A beta-barrel poses an awkward chemical problem. Most backbone groups in its strands are already hydrogen-bonded to one another, and its loops can be mobile, so a binder must find enough polar partners and buriable surface to pay for displacing water. The target here is an outer membrane protein beta-barrel domain-containing protein from Flavobacteriaceae, and the binder is a 74-residue miniprotein. All structures and effects on binding are computed, and none has been tested by experiment.

Target sequence: MQFGVKGGINFTSLTSNVLYNKEYKTGFYVGALVEIPFGNKFSLQPEILYSTQGIEGEVLMLYVPYPGAPAPLPVLGEYKLDYIQVPVLAKIYFIENFSLEIGPSFNFSVNDKMIYNSWRSTGTGKSFELSGIVGLSYKIKHRLFANARYFHGLTNALKDDYMEPKNYGFSIGIGYLFK

Starting binder: GHVIYEFFFRKSDEGLINTAKQILKLAEKENEKYVIIAAIQAVRYLIDEFDEDLKPETKEELNKILKELEELLQ

Predicted complex (target, then binder):
Amino acid sequence: MQFGVKGGINFTSLTSNVLYNKEYKTGFYVGALVEIPFGNKFSLQPEILYSTQGIEGEVLMLYVPYPGAPAPLPVLGEYKLDYIQVPVLAKIYFIENFSLEIGPSFNFSVNDKMIYNSWRSTGTGKSFELSGIVGLSYKIKHRLFANARYFHGLTNALKDDYMEPKNYGFSIGIGYLFK
Amino acid sequence: GHVIYEFFFRKSDEGLINTAKQILKLAEKENEKYVIIAAIQAVRYLIDEFDEDLKPETKEELNKILKELEELLQ
């Protein structure tokens, strides 16, 4: 059983039926892990990470027009979504010091912000997100490692039913294993 | 009101034109009156909100797109 810490850079976006012209947001993650070996080539690795995700940019919203109301004006905004992530990964060492990482991640929202035309609001993000992770890890030295991951949400990240948005992205990082 | 579509954009002349073109393409694809009306309102918002920041040629292009949307509503 081996404890470690890791941190790195996220490049994230959102899928959606209604979001167009999306760009990646650069963020970061930091956290801790435990690698639990089962024989020579397989490990189970639970993690707890603080991760900044979402999408960066201005958003023009199109509203349903209806009779008798003032014409709705589109609003400018951006989405910032931060999580405590709990990945539970299977690690498979296919070559010495190289491993495949795969598994679910249980993600809990700790910050969500929408900014509309200089206004700020919160509460648009769902409290929980389930995602899938696939990645590669390389032990550079006996205590130092690097990894790269792709992650994709399996459940919606925002409360807006029309968008059906799911987080996805890439991360790269380094970590340190204690003893 | 309900949000039906969201368009990310850059605050630049080129970015606003690109976004307006994508809004026009969506309105043409959906070809529903309520979508076309929402698209018109969105492009008018871009023109009005960024009036002081836009070059004359950008305003001309945005107004051309707005006119195309208004013709779809006919």

Each mutant is made from, and compared with, the best design so far, called the template. Mutations always refer to the binder.

The first mutant combines I4P, in the N-terminal loop, with Q41D, in helix 2. The starting design has no reliable placement on the target, so neither old residue has assignable contacts. The pair is predicted to strengthen binding and becomes the template. P4 rests against target Y63, while D41 only grazes target P72. Proline may stiffen the loop beside an aromatic ring, although the two effects cannot be separated.

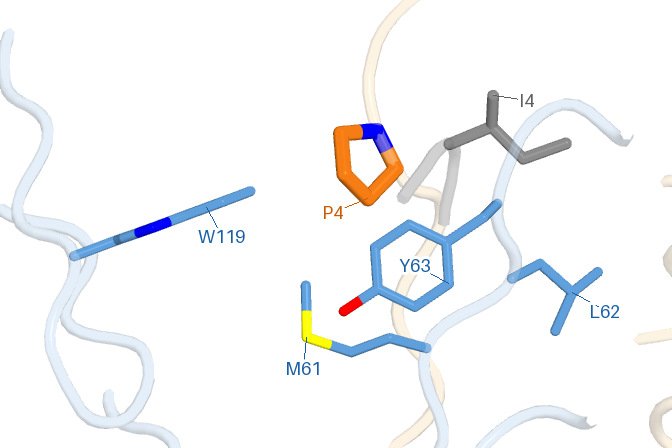
I4P beside target M61, L62, Y63 and W119, with the old binder overlaid on the new pose, the old side chain gray, the new one orange and target residues blue. These views use one predicted model apiece and draw its polar contacts as dashes; only those that persist from model to model count as bonds in the text.

H2P replaces a loop histidine that brushes target V64, and K25H a helix 1 lysine lying against target N17. This mutant ranks higher, and both mutations are kept. P2 makes no consistent contact, but H25 meets target Y162, and binder R10 gains a hydrogen bond to the backbone of target L14. The benefit may come from a reseating of helix 1 and the loop before it.

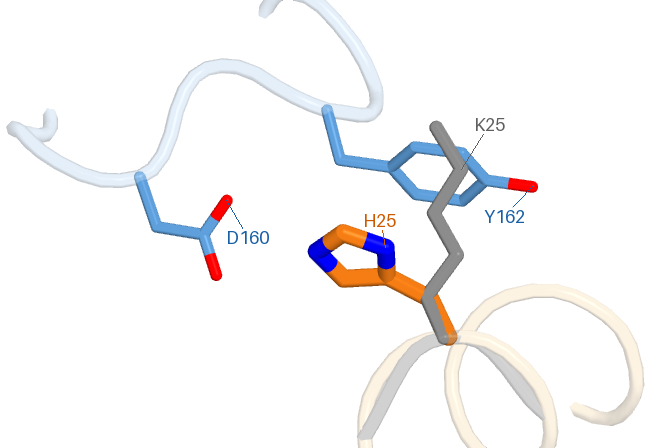
K25H near target D160 and Y162, with the old binder overlaid on the new pose.

Next come R10Q, K21R and A39V. Binder R10 hydrogen-bonds to target N21 and the L14 backbone, K21 lightly touches target Y162 and M163, and A39 skims target L62. The combination is far less likely to bind, by the model, and is discarded. It has no dependable placement. The shorter glutamine may fail to reach arginine's partners, but either other mutation could be responsible.

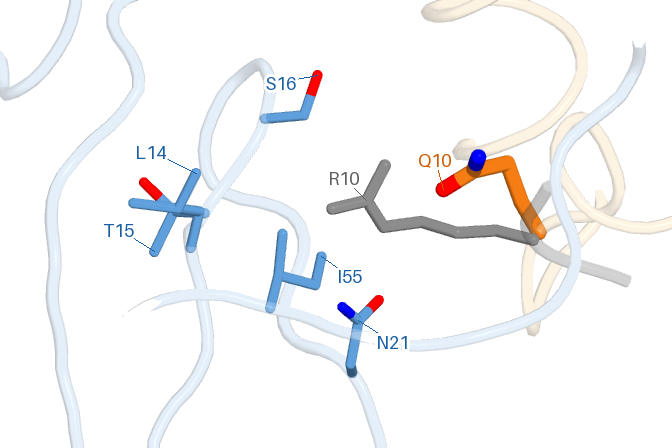
R10Q near target L14, S16, N21 and I55, with the mutant overlaid on the template's pose.

V3P, E6P and F9L lie in and around the binder's strand. V3 grazes target L62 to V64, and E6 contacts target V59 and M114. F9 pairs its backbone with target E58 and also touches L60 and P74. The mutant outperforms the template in silico and replaces it. P3 now meets target W119, P6 meets target M114 and Y116, and L9 keeps the phenylalanine's contacts. Binder K29 also gains a salt bridge to target D160. Proline rings plausibly suit this aromatic and methionine surface better than a charged glutamate does.

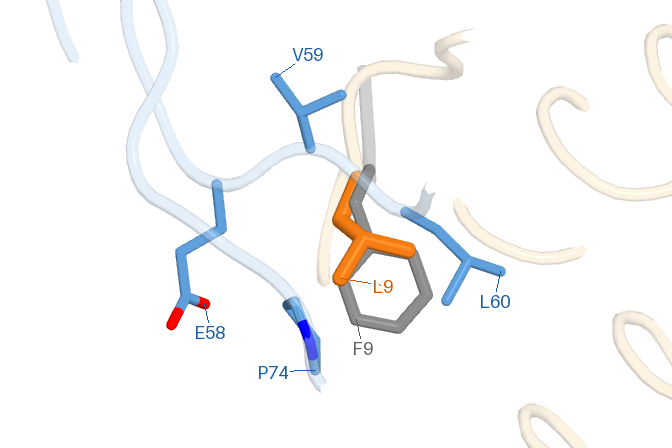
F9L among target E58, V59, L60 and P74.

R10Y is tested with L26F and F50Y. Binder R10 hydrogen-bonds to target L14 and N21 and lies against S16, whereas L26 only brushes target L62 and F50 has no regular partner. Together they are predicted to improve binding, and all are carried forward. Y10 retains the bond to the L14 backbone and sits against target S16 and N21, while F26 and Y50 make no lasting target contact. Tyrosine may offer a long hydrogen-bond donor with less flexibility than arginine, though its contribution is not isolated.

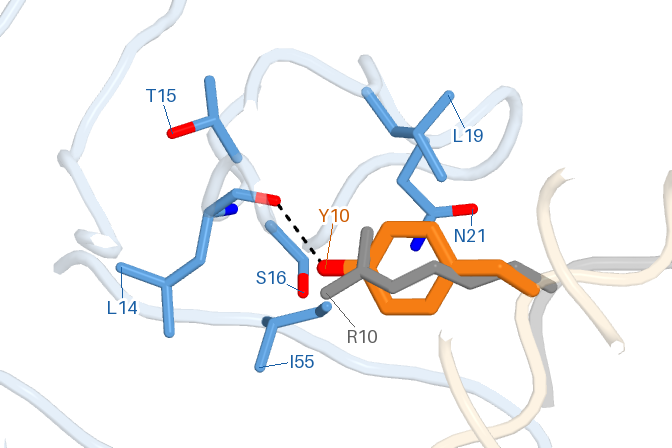
R10Y beside target L14, S16, L19, N21 and I55.

Y45L alone alters a helix 2 tyrosine that covers target L60, P72, L73 and P74. It is predicted to weaken binding greatly, so tyrosine stays. Leucine reaches only P72, and binder Y10 loses its bond to target L14. This broad nonpolar patch appears to need more reach and flat surface than leucine supplies.

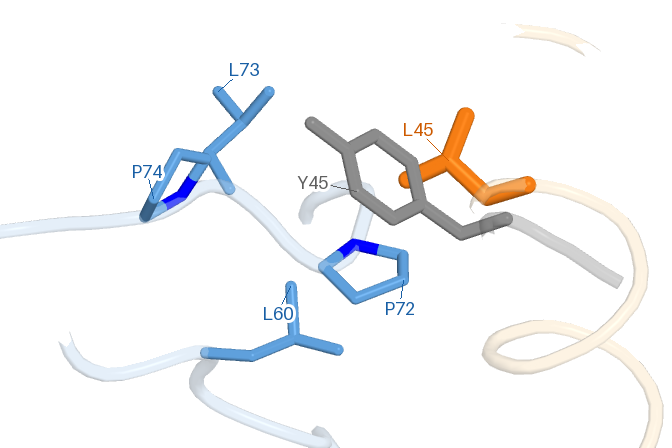
Y45L facing target L60, P72, L73 and P74.

A42G removes a helix 2 methyl group that contacts target L62. The mutant ranks higher and becomes the template. G42 only skims target L60, L62 and P72, but binder A38 now meets target V64 and binder D41 settles against target P72. Some contacts are lost, including that of binder Y45 with target L73. Glycine usually destabilizes a helix, yet here it may let the helix sit more snugly on the target.

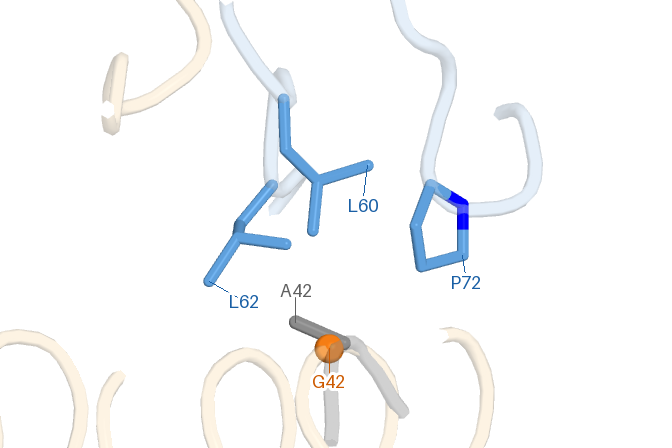
A42G near target L60, L62 and P72.

H25L and A38V alter both helices. Binder H25 hydrogen-bonds to target D160 and leans on Y162, while A38 touches target V64. The pair badly underperforms in silico and is dropped. L25 keeps the Y162 contact but cannot form the hydrogen bond. V38 spreads across target L62 to P65, yet binder P4 loses its hold on target Y116. The missing bond or displacement by the bulkier valine could explain the result.

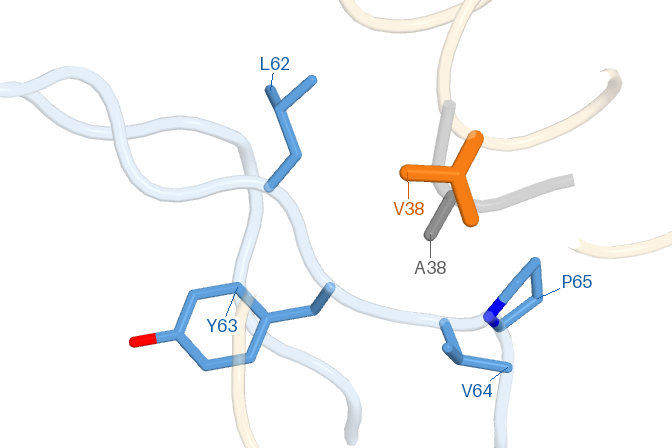
A38V against target L62, Y63, V64 and P65.

Another mutant carries P3I, L9F and Y34N. Binder P3 rests on target W119, L9 pairs with target E58 and touches L60, and Y34 lies against target V64 and P65. It ranks far lower, and the template stands. I3 makes only glancing contacts, and binder P4 parts from target Y116. F9 keeps the backbone pairing, and N34 keeps both neighbors. Since earlier templates tolerated F9, a loosened N-terminus is a plausible cause.

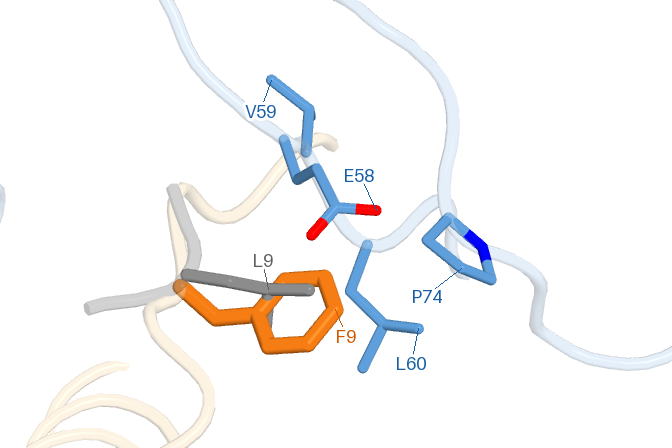
L9F among target E58, V59, L60 and P74.

F7M, F8H and K11E change the strand and the following loop. Binder F7 pairs its backbone with target L60 and touches L62. F8 nestles among target I55 to G57, V59, G77 to Y79 and M114, and K11 forms a salt bridge with target E58. The set is predicted to impair binding severely and is rejected. The model cannot place this mutant reliably. Histidine probably fits the largely nonpolar site poorly, and glutamate may repel target E58.

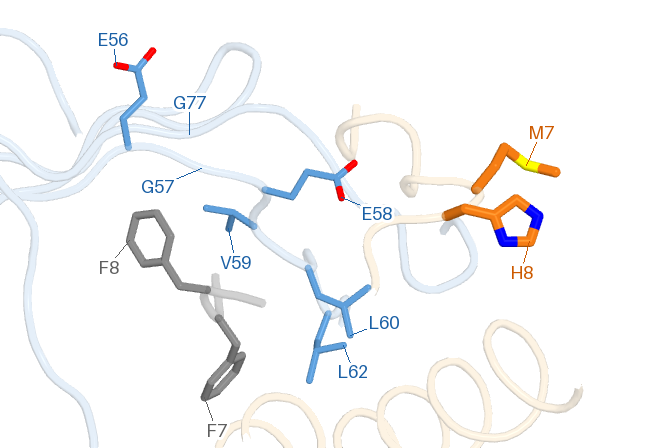
F8H and F7M near target E56 to L60, L62 and G77, with the mutant overlaid on the template's pose.

K11L, Q22E and H25M replace polar residues bonded to target E58, S16 and D160, respectively. This mutant is much less likely to bind, by the model, and is set aside. L11 merely brushes E58, E22 lies against target Y162 and M163, and M25 touches Y162. All have lost their polar bonds, and the bridge from binder K29 to target D160 also disappears. Simple contact seems a poor substitute for these pairings.

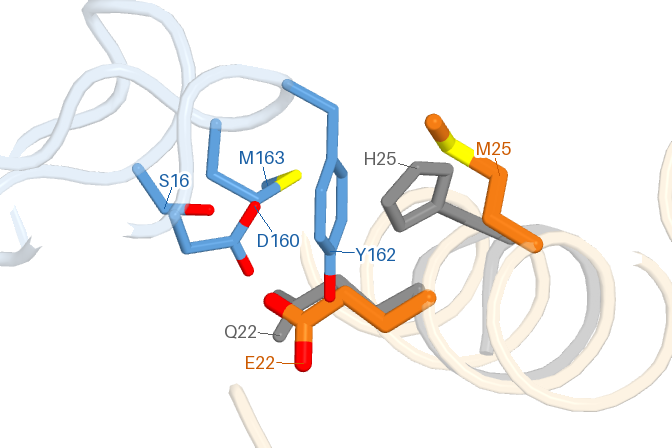
Q22E and H25M near target S16, D160, Y162 and M163.

Y5L, L9Y and E14N follow. Binder Y5 and L9 pair their backbones with target L62 and E58, and E14, in helix 1, touches target L19. The mutant ranks much lower and is not kept. Both backbone pairings survive, and Y9 touches more of the target, but N14 loses its partner. Binder Y10 and N18 also lose their hydrogen bonds to target L14 and S16, suggesting that extra contact at position 9 does not offset disruption along that loop.

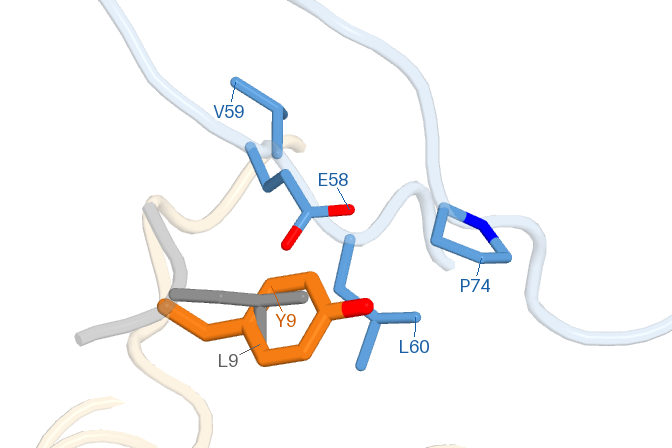
L9Y among target E58, V59, L60 and P74.

Y5W and H25W introduce tryptophans where the binder pairs with the backbone of target L62 and contacts target D160 and Y162. They are predicted to weaken binding sharply, leaving the template unchanged. W5 adds contact with target L62 and V64. W25 lies along target D160 to Y162 without histidine's hydrogen bond, and binder P2, F8 and L9 each give up contact. The large rings may push the binder out of its fit.

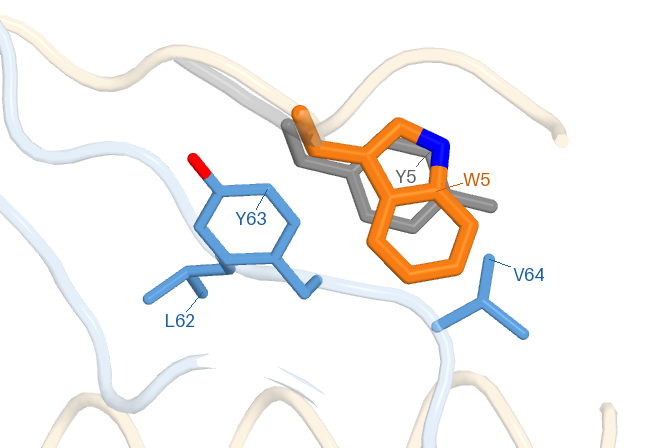
Y5W beside target L62, Y63 and V64.

F8V and K29D replace the phenylalanine seated between target I55, V59, Y79 and M114, and the lysine bridged to target D160. The pair underperforms in silico by a wide margin and is discarded. V8 only grazes target E58 and V59, and D29 has no stable partner. An unfilled site and an acid placed near another acid are both likely costs.

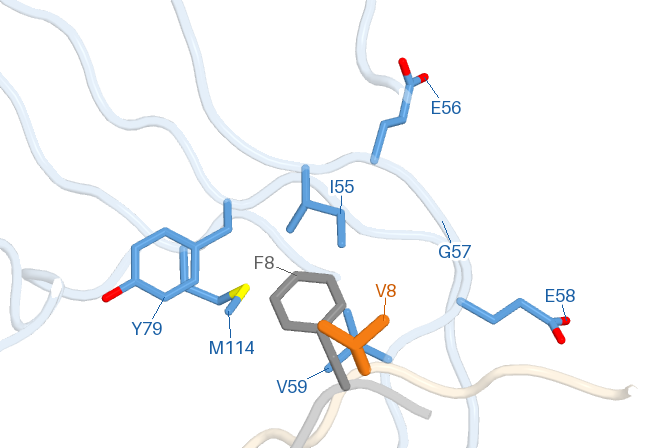
F8V near target I55 to V59, Y79 and M114.

Y45M returns to the binder tyrosine, which now covers target L60, P72 and P74. The mutant ranks lower, so tyrosine again remains. Methionine holds L60 and P72 but misses P74. Its length may explain why the penalty is milder than leucine's, although neither matches the ring's coverage.

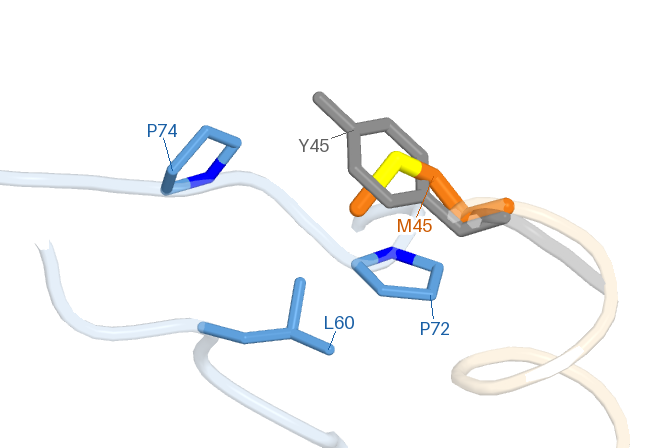
Y45M facing target L60, P72 and P74.

F8I and K29E again replace the enclosed phenylalanine and the lysine paired with target D160. They are predicted to impair binding greatly and are rejected. I8 contacts only target I55, E29 finds no steady partner, and binder H25 loses its bond to target D160. A branched aliphatic group apparently cannot fill the ring's place, but the simultaneous charge reversal prevents assigning the loss to either mutation.

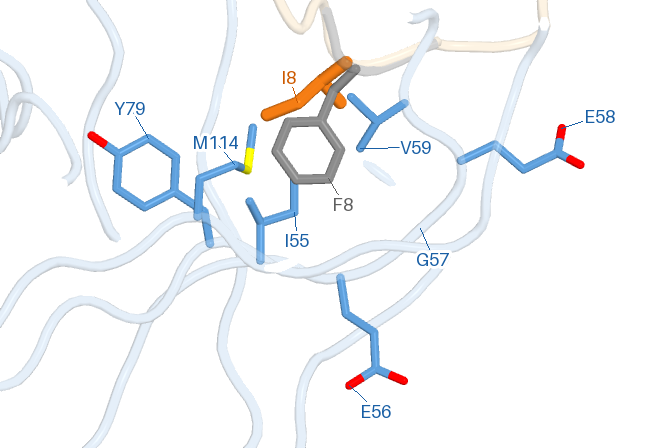
F8I near target I55 to V59, Y79 and M114.

The best design overall is the template established by A42G. It ranks far higher than the start and has a confidently predicted interface.

Final binder: GPPPYPFFLYKSDEGLINTAKQILHFAEKENEKYVIIAAIDGVRYLIDEYDEDLKPETKEELNKILKELEELLQ

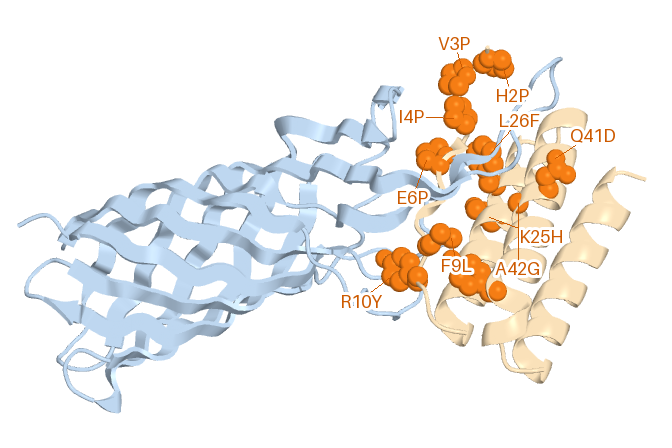
The final complex, with the target pale blue, the binder pale orange and side chains that differ from the start as orange spheres.

The predictions favor a binder that lays a strand along the target, with positions 5, 7 and 9 pairing to the backbones of target L62, L60 and E58. Around this strand, they favor N-terminal prolines against target Y63, M114, Y116 and W119, and phenylalanine at position 8 among target I55, V59 and Y79. Position 10 suits a long donor, such as tyrosine, that reaches the backbone of target L14. Helix 2 fares best with tyrosine at 45 across target L60, P72 and P74, and with glycine at 42.

The preferred polar pairings are binder K11 with target E58, binder N18 and Q22 with target S16, and binder H25 and K29 with target D160. The predictions argue against smaller side chains at 8 or 45, acids at 11 or 29, and nonpolar or bulky replacements at 25. They also caution against adding bulk at 5, 9 or 38 merely to gain contact. Only the preferences at 42 and 45 rest on single mutations, and the others are inferred from combined mutants and their modeled contacts.